# An antibody Fv against a bacterial glutaredoxin

The starting design was an antibody Fv modelled on one face of a bacterial glutaredoxin, across a helix, the loop that follows it and a neighbouring strand. All structures and binding effects described here were computed, and none was measured.

Target sequence: MNHIEIYSTNQCPWCNRAKSLLQAKGLDYEEIDVSSDQARLVEMVERSGRRTVPQIFIDDIAIGGFNELSKLDLSEIKAKKSANDTHY

Starting design: VH: QVQLQQSGPEDVKPGASVKISCKASGYSFTKRNYAWNWVKQSPGKGLEWLAHIRTAGITEYNPSLKSRATLTVDKSSSTVYLELRSLTSEDSSVYYCARREVTRGNSRMSYWGQGTTVTVSS VL: DIVMTQTPSSLPVSLGDQASISCRSSQSEYAPVLSMLLEWYLQKPGQSPKLLIYKVSNRYSGVPDRFSGSGSGTDFTLKISRVEAEDLGIYYCFQSFDLPFTFGAGTKLELK

Folding the sequences together gives this model.
Amino acid sequence: MNHIEIYSTNQCPWCNRAKSLLQAKGLDYEEIDVSSDQARLVEMVERSGRRTVPQIFIDDIAIGGFNELSKLDLSEIKAKKSANDTHY
Amino acid sequence: QVQLQQSGPEDVKPGASVKISCKASGYSFTKRNYAWNWVKQSPGKGLEWLAHIRTAGITEYNPSLKSRATLTVDKSSSTVYLELRSLTSEDSSVYYCARREVTRGNSRMSYWGQGTTVTVSS
Amino acid sequence: DIVMTQTPSSLPVSLGDQASISCRSSQSEYAPVLSMLLEWYLQKPGQSPKLLIYKVSNRYSGVPDRFSGSGSGTDFTLKISRVEAEDLGIYYCFQSFDLPFTFGAGTKLELK
Repeated sequence: MNHIEIYSTNQCPWCNRAKSLLQAKGLDYEEIDVSSDQARLVEMVERSGRRTVPQIFIDDIAIGGFNELSKLDLSEIKAKKSANDTHY
Repeated sequence: QVQLQQSGPEDVKPGASVKISCKASGYSFTKRNYAWNWVKQSPGKGLEWLAHIRTAGITEYNPSLKSRATLTVDKSSSTVYLELRSLTSEDSSVYYCARREVTRGNSRMSYWGQGTTVTVSS
Repeated sequence: DIVMTQTPSSLPVSLGDQASISCRSSQSEYAPVLSMLLEWYLQKPGQSPKLLIYKVSNRYSGVPDRFSGSGSGTDFTLKISRVEAEDLGIYYCFQSFDLPFTFGAGTKLELK
């Protein structure tokens, strides 16, 4: 089972599009809200090298934001029913 | 242990392009959240971060490169490439590759190549 | 761009001296987060840079305990408790929070 994480903020249209894309493909994900959590923001920058949302990770690999996610072939990804943490 | 082996010295003329390689040995590219960085050092000067490419192919470039650079990865040979185009004498430098190790709460450039000298002269 | 200002640019020492190298960030807005992504590197003569310290104060594997990093906000310090000949070279601080990532200009540790 793959583990998908998305860093997001409140009122983020591109975050909503990324989440909708994942939902349309039946892929569960963990959402990490960085709106007022500096520690999570630092975590996102550390893992992705970017300060902007969204940032998507599949099995700890930084995928990028919506544009990168939208071009990725997700047909082999299996993340149904919100997988718990990184027990991979 | 990880070793980063870079391609040899380049002597080129202004306006030319160069493609520098950085080969990683002893591991698989595809399963860790790495960033392969390129760092420039002009003679007698300090270090300048140029760009990186991540495991999934995501790139970031220093704006100082003005779209003259392209990073690519050949996963079958575990090799990262830096192509620099439209070279001037100000590009004469040593170019290092460095791999950033990334785990939660722990990110650092722990492995460096030996450097590749590029000399641009007319 | 975040400018990382190192002082001094040259630091003459005798072997056995304590040495202290300063790195200051131009960006106070990000001060709390910079303390999470601040690194120190040593470039010995004729060699590639080598990682010494990451996350302000964490010594990388194999780095002697005479090296210590500290700091908060915009001000960071690398200290060497007793300089040895193998410590000579150029020290760089580096921030990896805001693109483009930036090094300080370097501090040359050299014999008097």

Residues are numbered sequentially along each chain, not by an antibody scheme. VL covered the target's helix, with Val33, Met36 and Leu37 of CDR-L1 gathered around target Val42. In the target's loop, Arg51 formed a salt bridge with VL Asp98, and Arg50 did the same with VH Glu60. CDR-H2 lay along the target's strand from Ile61 to Gly64, while VH Asn33 and Arg54 hydrogen-bonded to the target's backbone. CDR-H3 met the helix at target Glu46 and Arg47.

Each variant was built on the best design so far, called the reference, and compared with it.

## Hydrophobic contacts on the strand and helix

Swapping in VH Ile58Val was predicted to make the Fv a stronger binder. The isoleucine, in CDR-H2, had rested against target Ile63 and Gly64, whereas the valine in this model met only Ile63. Valine keeps the branched, nonpolar shape with one carbon fewer and may have fitted more easily against the strand, although the contacts alone did not explain the gain. This variant became the reference.

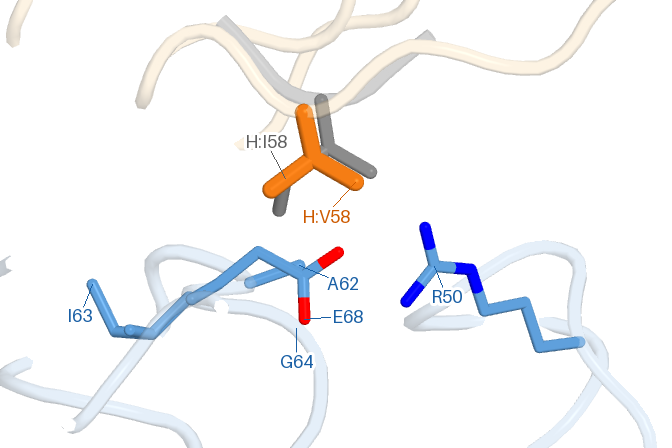
VH Ile58Val near target Ile63, Gly64 and Glu68, with the old side chain in gray, the new one in orange and the target's residues in blue. Throughout, dashed lines are the polar contacts of just the one model drawn; the text counts only contacts that most of the models share.

Carrying VL Leu37Phe, the Fv was improved in predicted binding relative to the reference. In the reference model, this CDR-L1 leucine contacted target Val45 and Glu46, and the phenylalanine extended that contact to Val42. The two valines lie about a helical turn apart and form a small hydrophobic patch, which a broad ring probably covered more completely. The substitution was carried forward.

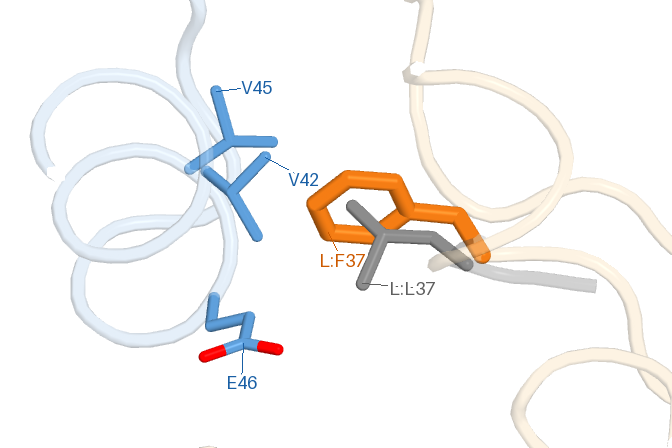
VL Leu37Phe beside target Val42, Val45 and Glu46.

## The end of the helix and the loop beyond it

When VH Arg54Lys was put into the Fv, predicted affinity fell steeply. The CDR-H2 arginine had hydrogen-bonded to the backbone of target Arg47 and leaned on Ser48, at the end of the helix. The lysine made only a hydrogen bond to the Ser48 backbone. Keeping the positive charge was evidently not enough, but so modest a rearrangement did not account for the size of the loss. Arginine was retained.

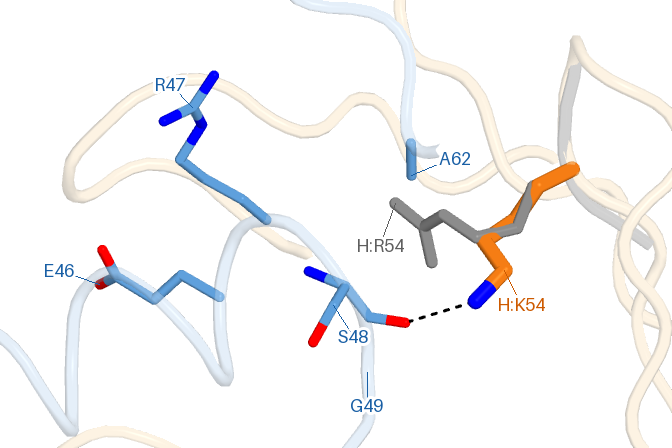
VH Arg54Lys with target Glu46 through Gly49 and Ala62.

The VH Arg54Asn variant's engagement with the target was predicted to remain steady. The asparagine gave up the arginine's contacts with target Arg47 and Ser48 and hydrogen-bonded instead to the backbone of Ala62, on the strand. Neither the charge nor the bond to Arg47 therefore seemed essential, so losing that bond could not by itself explain the lysine result. The reference stayed as it was.

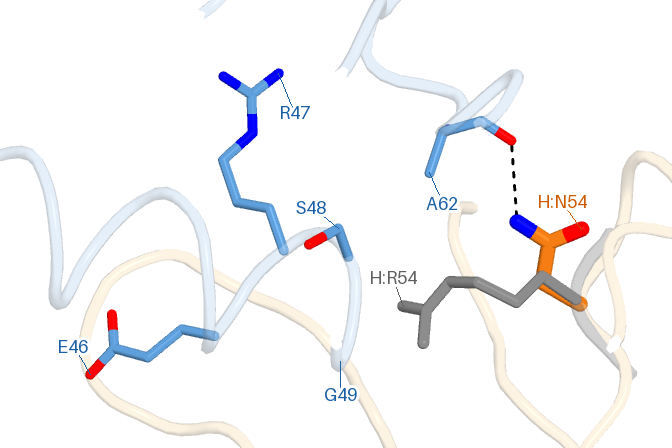
VH Arg54Asn with target Arg47, Ser48 and Ala62.

In the VH Glu60Thr variant, the modelled interaction with the target was greatly weakened. The CDR-H2 glutamate had lain against target Arg50 and formed a salt bridge with it, and the threonine offered only a hydrogen bond. A neutral hydroxyl can accept a bond from a guanidinium group but cannot balance its charge, so the lost ion pair was the likely cause. The threonine was not kept.

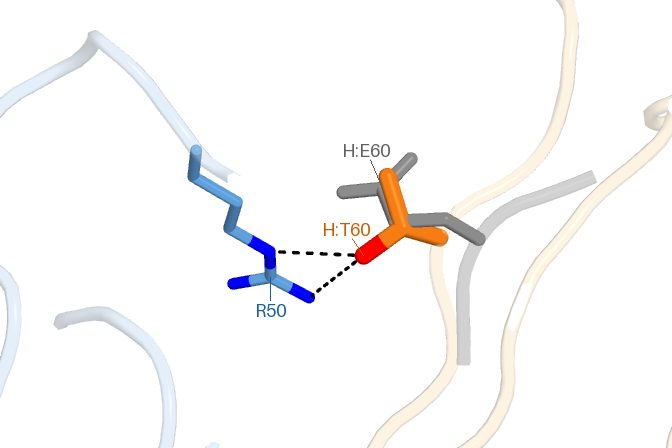
VH Glu60Thr beside target Arg50.

Predicted affinity was compromised by VH Val102Ile. The valine, in CDR-H3, had sat against target Arg47, while the isoleucine only grazed Glu46 and Arg47. A larger side chain thus made less contact, perhaps because its extra carbon could not be accommodated without shifting it off the helix. Valine stayed.

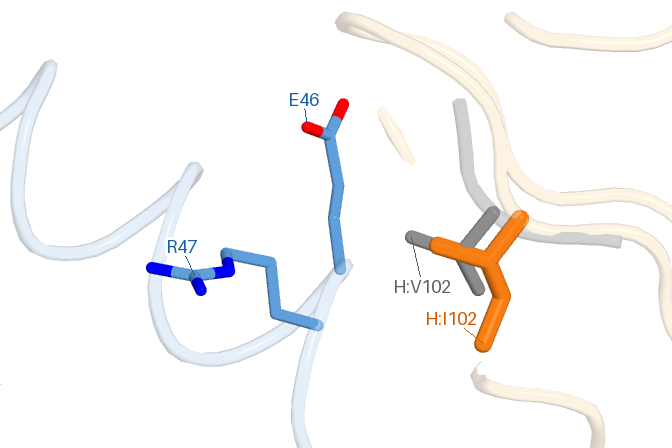
VH Val102Ile near target Glu46 and Arg47.

Swapping in VH Glu60Asp was predicted to strengthen binding. Like the glutamate, the aspartate lay against target Arg50 and formed a salt bridge, although elsewhere VL Val33 lost its contact with target Val42. The contacts did not show why this should be better, but a shorter side chain has less flexibility to give up on binding and may have held the carboxylate more favorably. Together with the threonine result, this pointed to negative charge as the main requirement here. The variant became the new reference.

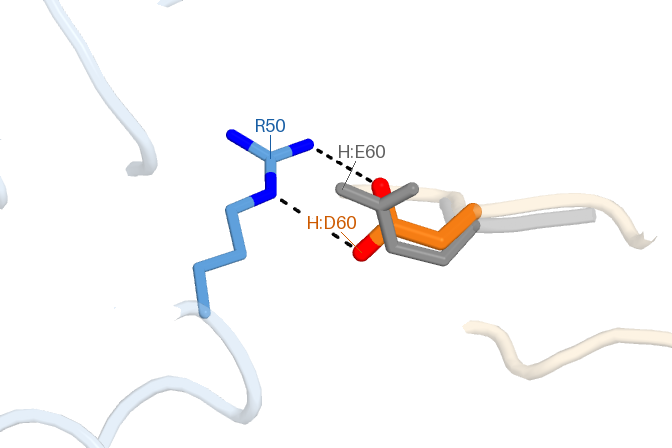
VH Glu60Asp beside target Arg50.

## The VL side of the helix and loop

Carrying VL Ser96Arg, the Fv was essentially unchanged in predicted binding. The CDR-L3 serine had only brushed target Val45, whereas the arginine reached Glu46 and formed a salt bridge. VH Asn33 also gained contact with target Asp60, including a backbone hydrogen bond, and VL Val33 returned to target Val42. These additions brought no net benefit, possibly because desolvating and ordering a long charged side chain cost as much as they supplied. The substitution was not adopted.

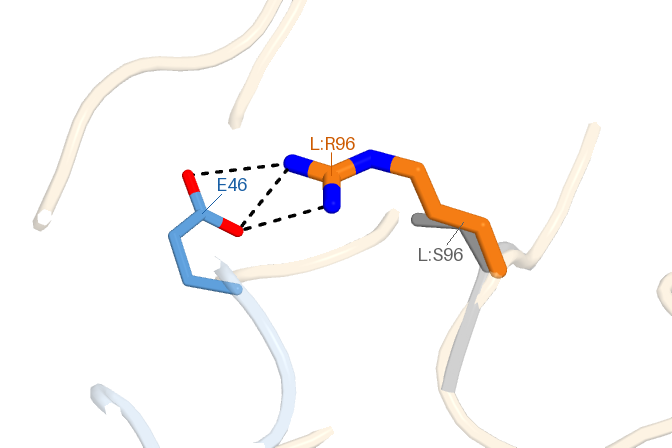
VL Ser96Arg beside target Glu46.

When VL Phe37Tyr was introduced, predicted affinity dropped sharply. The phenylalanine had covered target Val42, Val45 and Glu46, but the tyrosine variant could not be placed on the target reliably, so its contacts could not be read. The only chemical difference is a hydroxyl at the tip of the ring, which might have been too bulky or too polar for the valine patch. That remained a conjecture, and phenylalanine was retained.

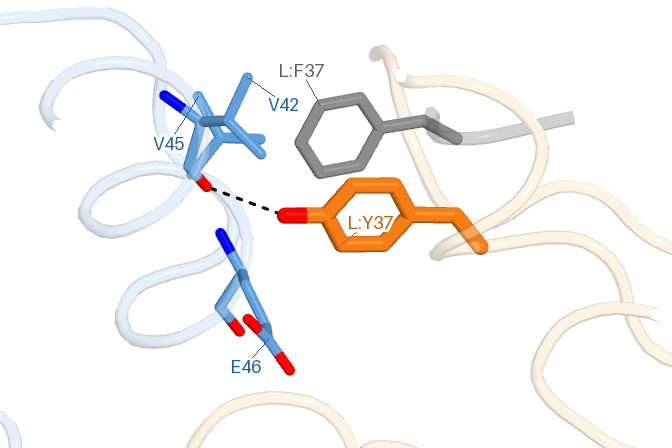
VL Phe37Tyr with target Val42, Val45 and Glu46.

The VL Phe101Tyr variant's engagement with the target was computed to stay about level. Both rings, in CDR-L3, lay against target Gly49, and the tyrosine added a hydrogen bond to its backbone. Glycine leaves the main chain accessible, so here the hydroxyl found a partner, though the bond may simply have replaced one to water. The reference was unchanged.

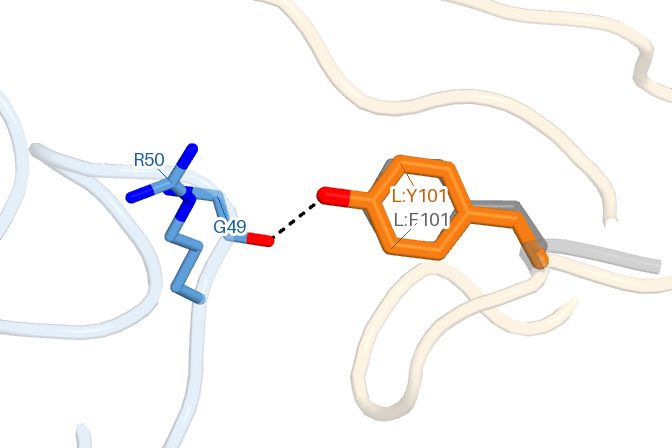
VL Phe101Tyr near target Gly49 and Arg50.

## VH along the strand

In the VH Ala56Gln variant, the predicted interaction with the target was weakened. The CDR-H2 alanine had made only glancing contact with target Ile61, Ala62 and Ile63. The glutamine settled against Ile61, but neighbouring VH Thr55 lost its own contact with that residue. The longer, polar side chain seemed to displace an existing contact while bringing an amide toward a nonpolar surface. Alanine was kept.

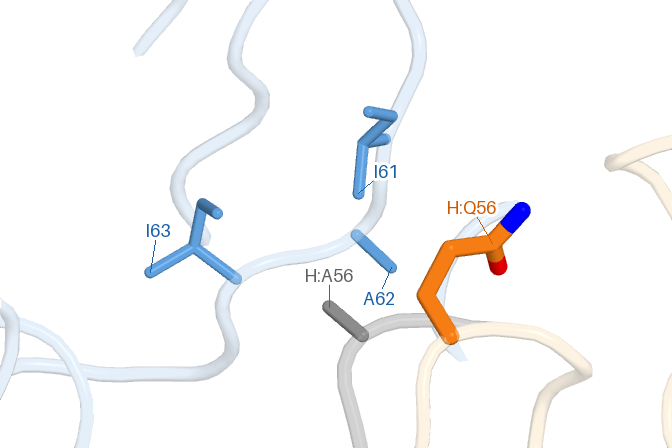
VH Ala56Gln beside target Ile61, Ala62 and Ile63.

Predicted affinity was also compromised by VH Asn33Tyr. This CDR-H1 asparagine had hydrogen-bonded to the backbone of target Arg47 and Ala62, linking helix and strand, and had touched Ile61. The tyrosine instead lay against target Asp60 and hydrogen-bonded to it. VH Arg32 gained a bond to the backbone of target Asp59 and contact with Asp60 and Ile61, but VH Thr55 left target Ile61, and VH Val58 lost the contacts with target Gly64 and Glu68 that it had in this reference. The ring probably could not fit where the compact amide had, and shifted VH along the strand. The variant was set aside.

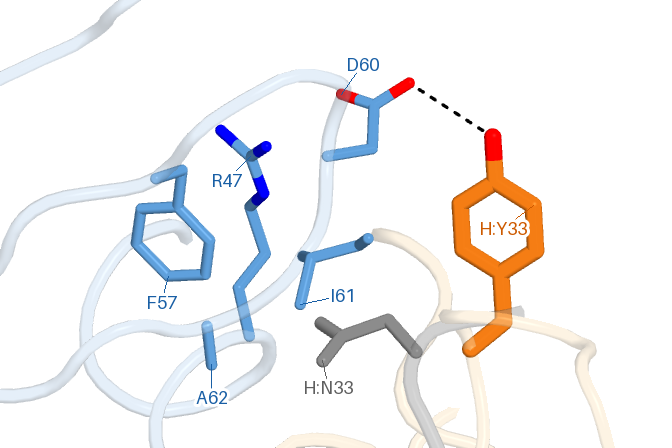
VH Asn33Tyr with target Arg47, Asp60, Ile61 and Ala62.

## Around Ser48 and Arg51 of the target

Swapping in VH Arg54Leu was predicted to leave the Fv an equally good binder. The leucine kept the contact with target Ser48 but could not reproduce the arginine's hydrogen bonds to the Arg47 and Ser48 backbone. Elsewhere, VH His52 met target Gly49, VH Arg104 touched target Glu43 and formed a salt bridge with Glu5, and VH Val58 left target Glu68. These adjustments may have offset the lost bonds. With both asparagine and leucine tolerated, the lysine penalty remained unexplained. Arginine stayed in the reference.

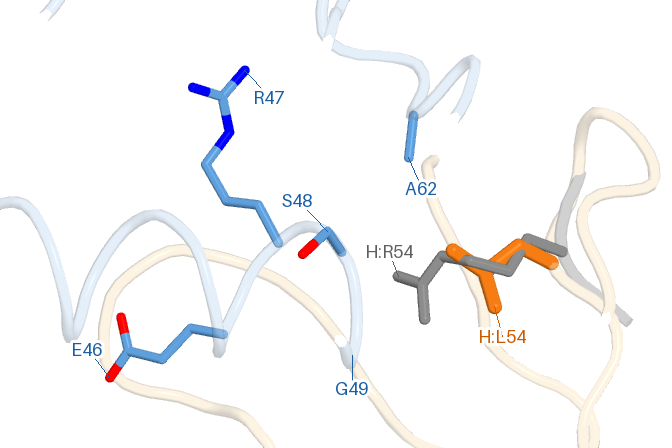
VH Arg54Leu with target Arg47, Ser48 and Gly49.

Carrying VL Phe97Leu, the Fv showed no clear change in predicted binding. The CDR-L3 phenylalanine had spanned target Val45 and Arg51, and the leucine reached only Arg51. Meanwhile VH Asn33 gained contact with target Asp60, and VL Val33 with target Val42. A nonpolar side chain against the arginine appeared sufficient, with or without a ring. The substitution was not carried forward.

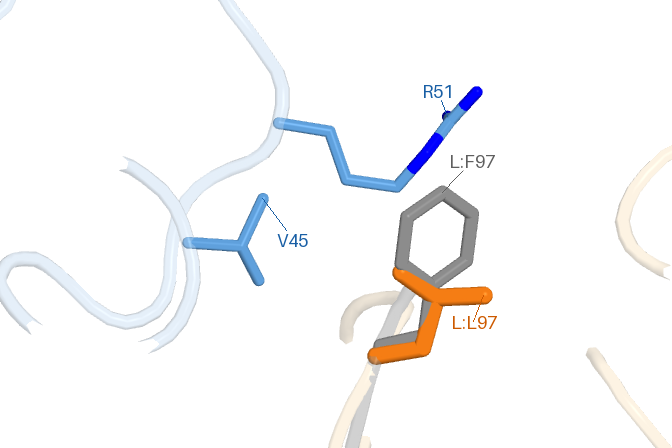
VL Phe97Leu near target Val45 and Arg51.

When VL Asp98Glu was put in, predicted affinity held. Both acids, in CDR-L3, lay against target Arg51 and formed a salt bridge with it. The flexible arginine could presumably adjust to either length, and aspartate was retained.

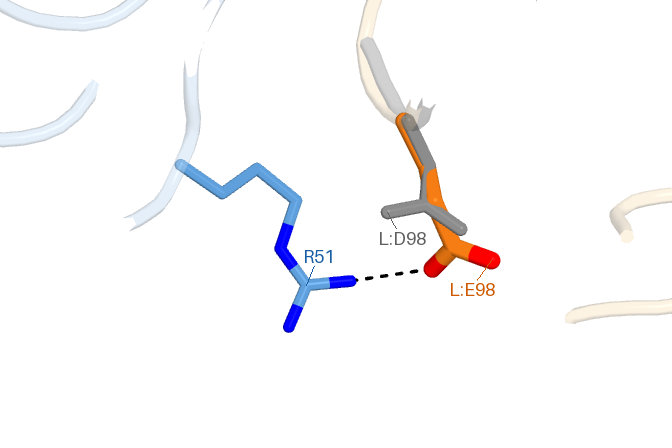
VL Asp98Glu beside target Arg51.

## What the target wants from a binder

The best design combined VH Ile58Val/Glu60Asp with VL Leu37Phe. It was predicted to bind far better than the starting Fv, and its interface was modelled with confidence.

Final design: VH: QVQLQQSGPEDVKPGASVKISCKASGYSFTKRNYAWNWVKQSPGKGLEWLAHIRTAGVTDYNPSLKSRATLTVDKSSSTVYLELRSLTSEDSSVYYCARREVTRGNSRMSYWGQGTTVTVSS VL: DIVMTQTPSSLPVSLGDQASISCRSSQSEYAPVLSMFLEWYLQKPGQSPKLLIYKVSNRYSGVPDRFSGSGSGTDFTLKISRVEAEDLGIYYCFQSFDLPFTFGAGTKLELK

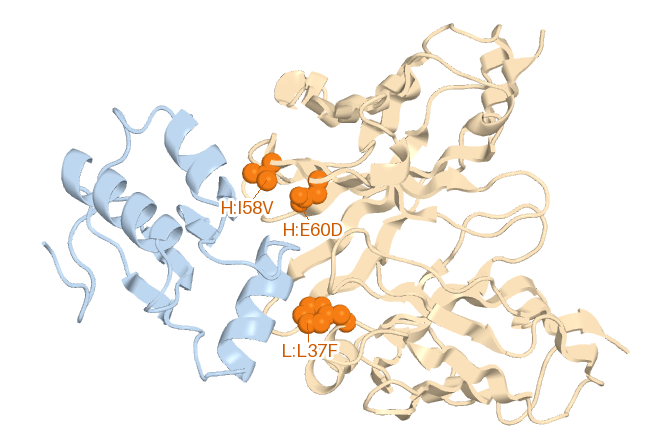
The final complex, with the target in pale blue, the Fv in pale orange and the side chains that differ from the start as orange spheres.

Against the target's helix, the predictions favored a large nonpolar ring over Val42 and Val45, with phenylalanine at VL 37 ahead of leucine and far ahead of tyrosine. In the loop, they favored an acid opposite target Arg50, preferably aspartate at VH 60. Either acid served at VL 98 opposite target Arg51, though no neutral residue was tried there. Along the strand, compact side chains did best: valine at VH 58, alanine at VH 56 and asparagine at VH 33, whose amide could reach the target's backbone.

There was latitude at VH 54 and at VL 96, 97 and 101, where adding a salt bridge or hydrogen bond did not in itself improve predicted binding. The predictions argued most strongly against removing the charge at VH 60, adding a hydroxyl to the ring at VL 37 or placing lysine at VH 54, and they also disfavored the larger side chains tried at VH 33, 56 and 102.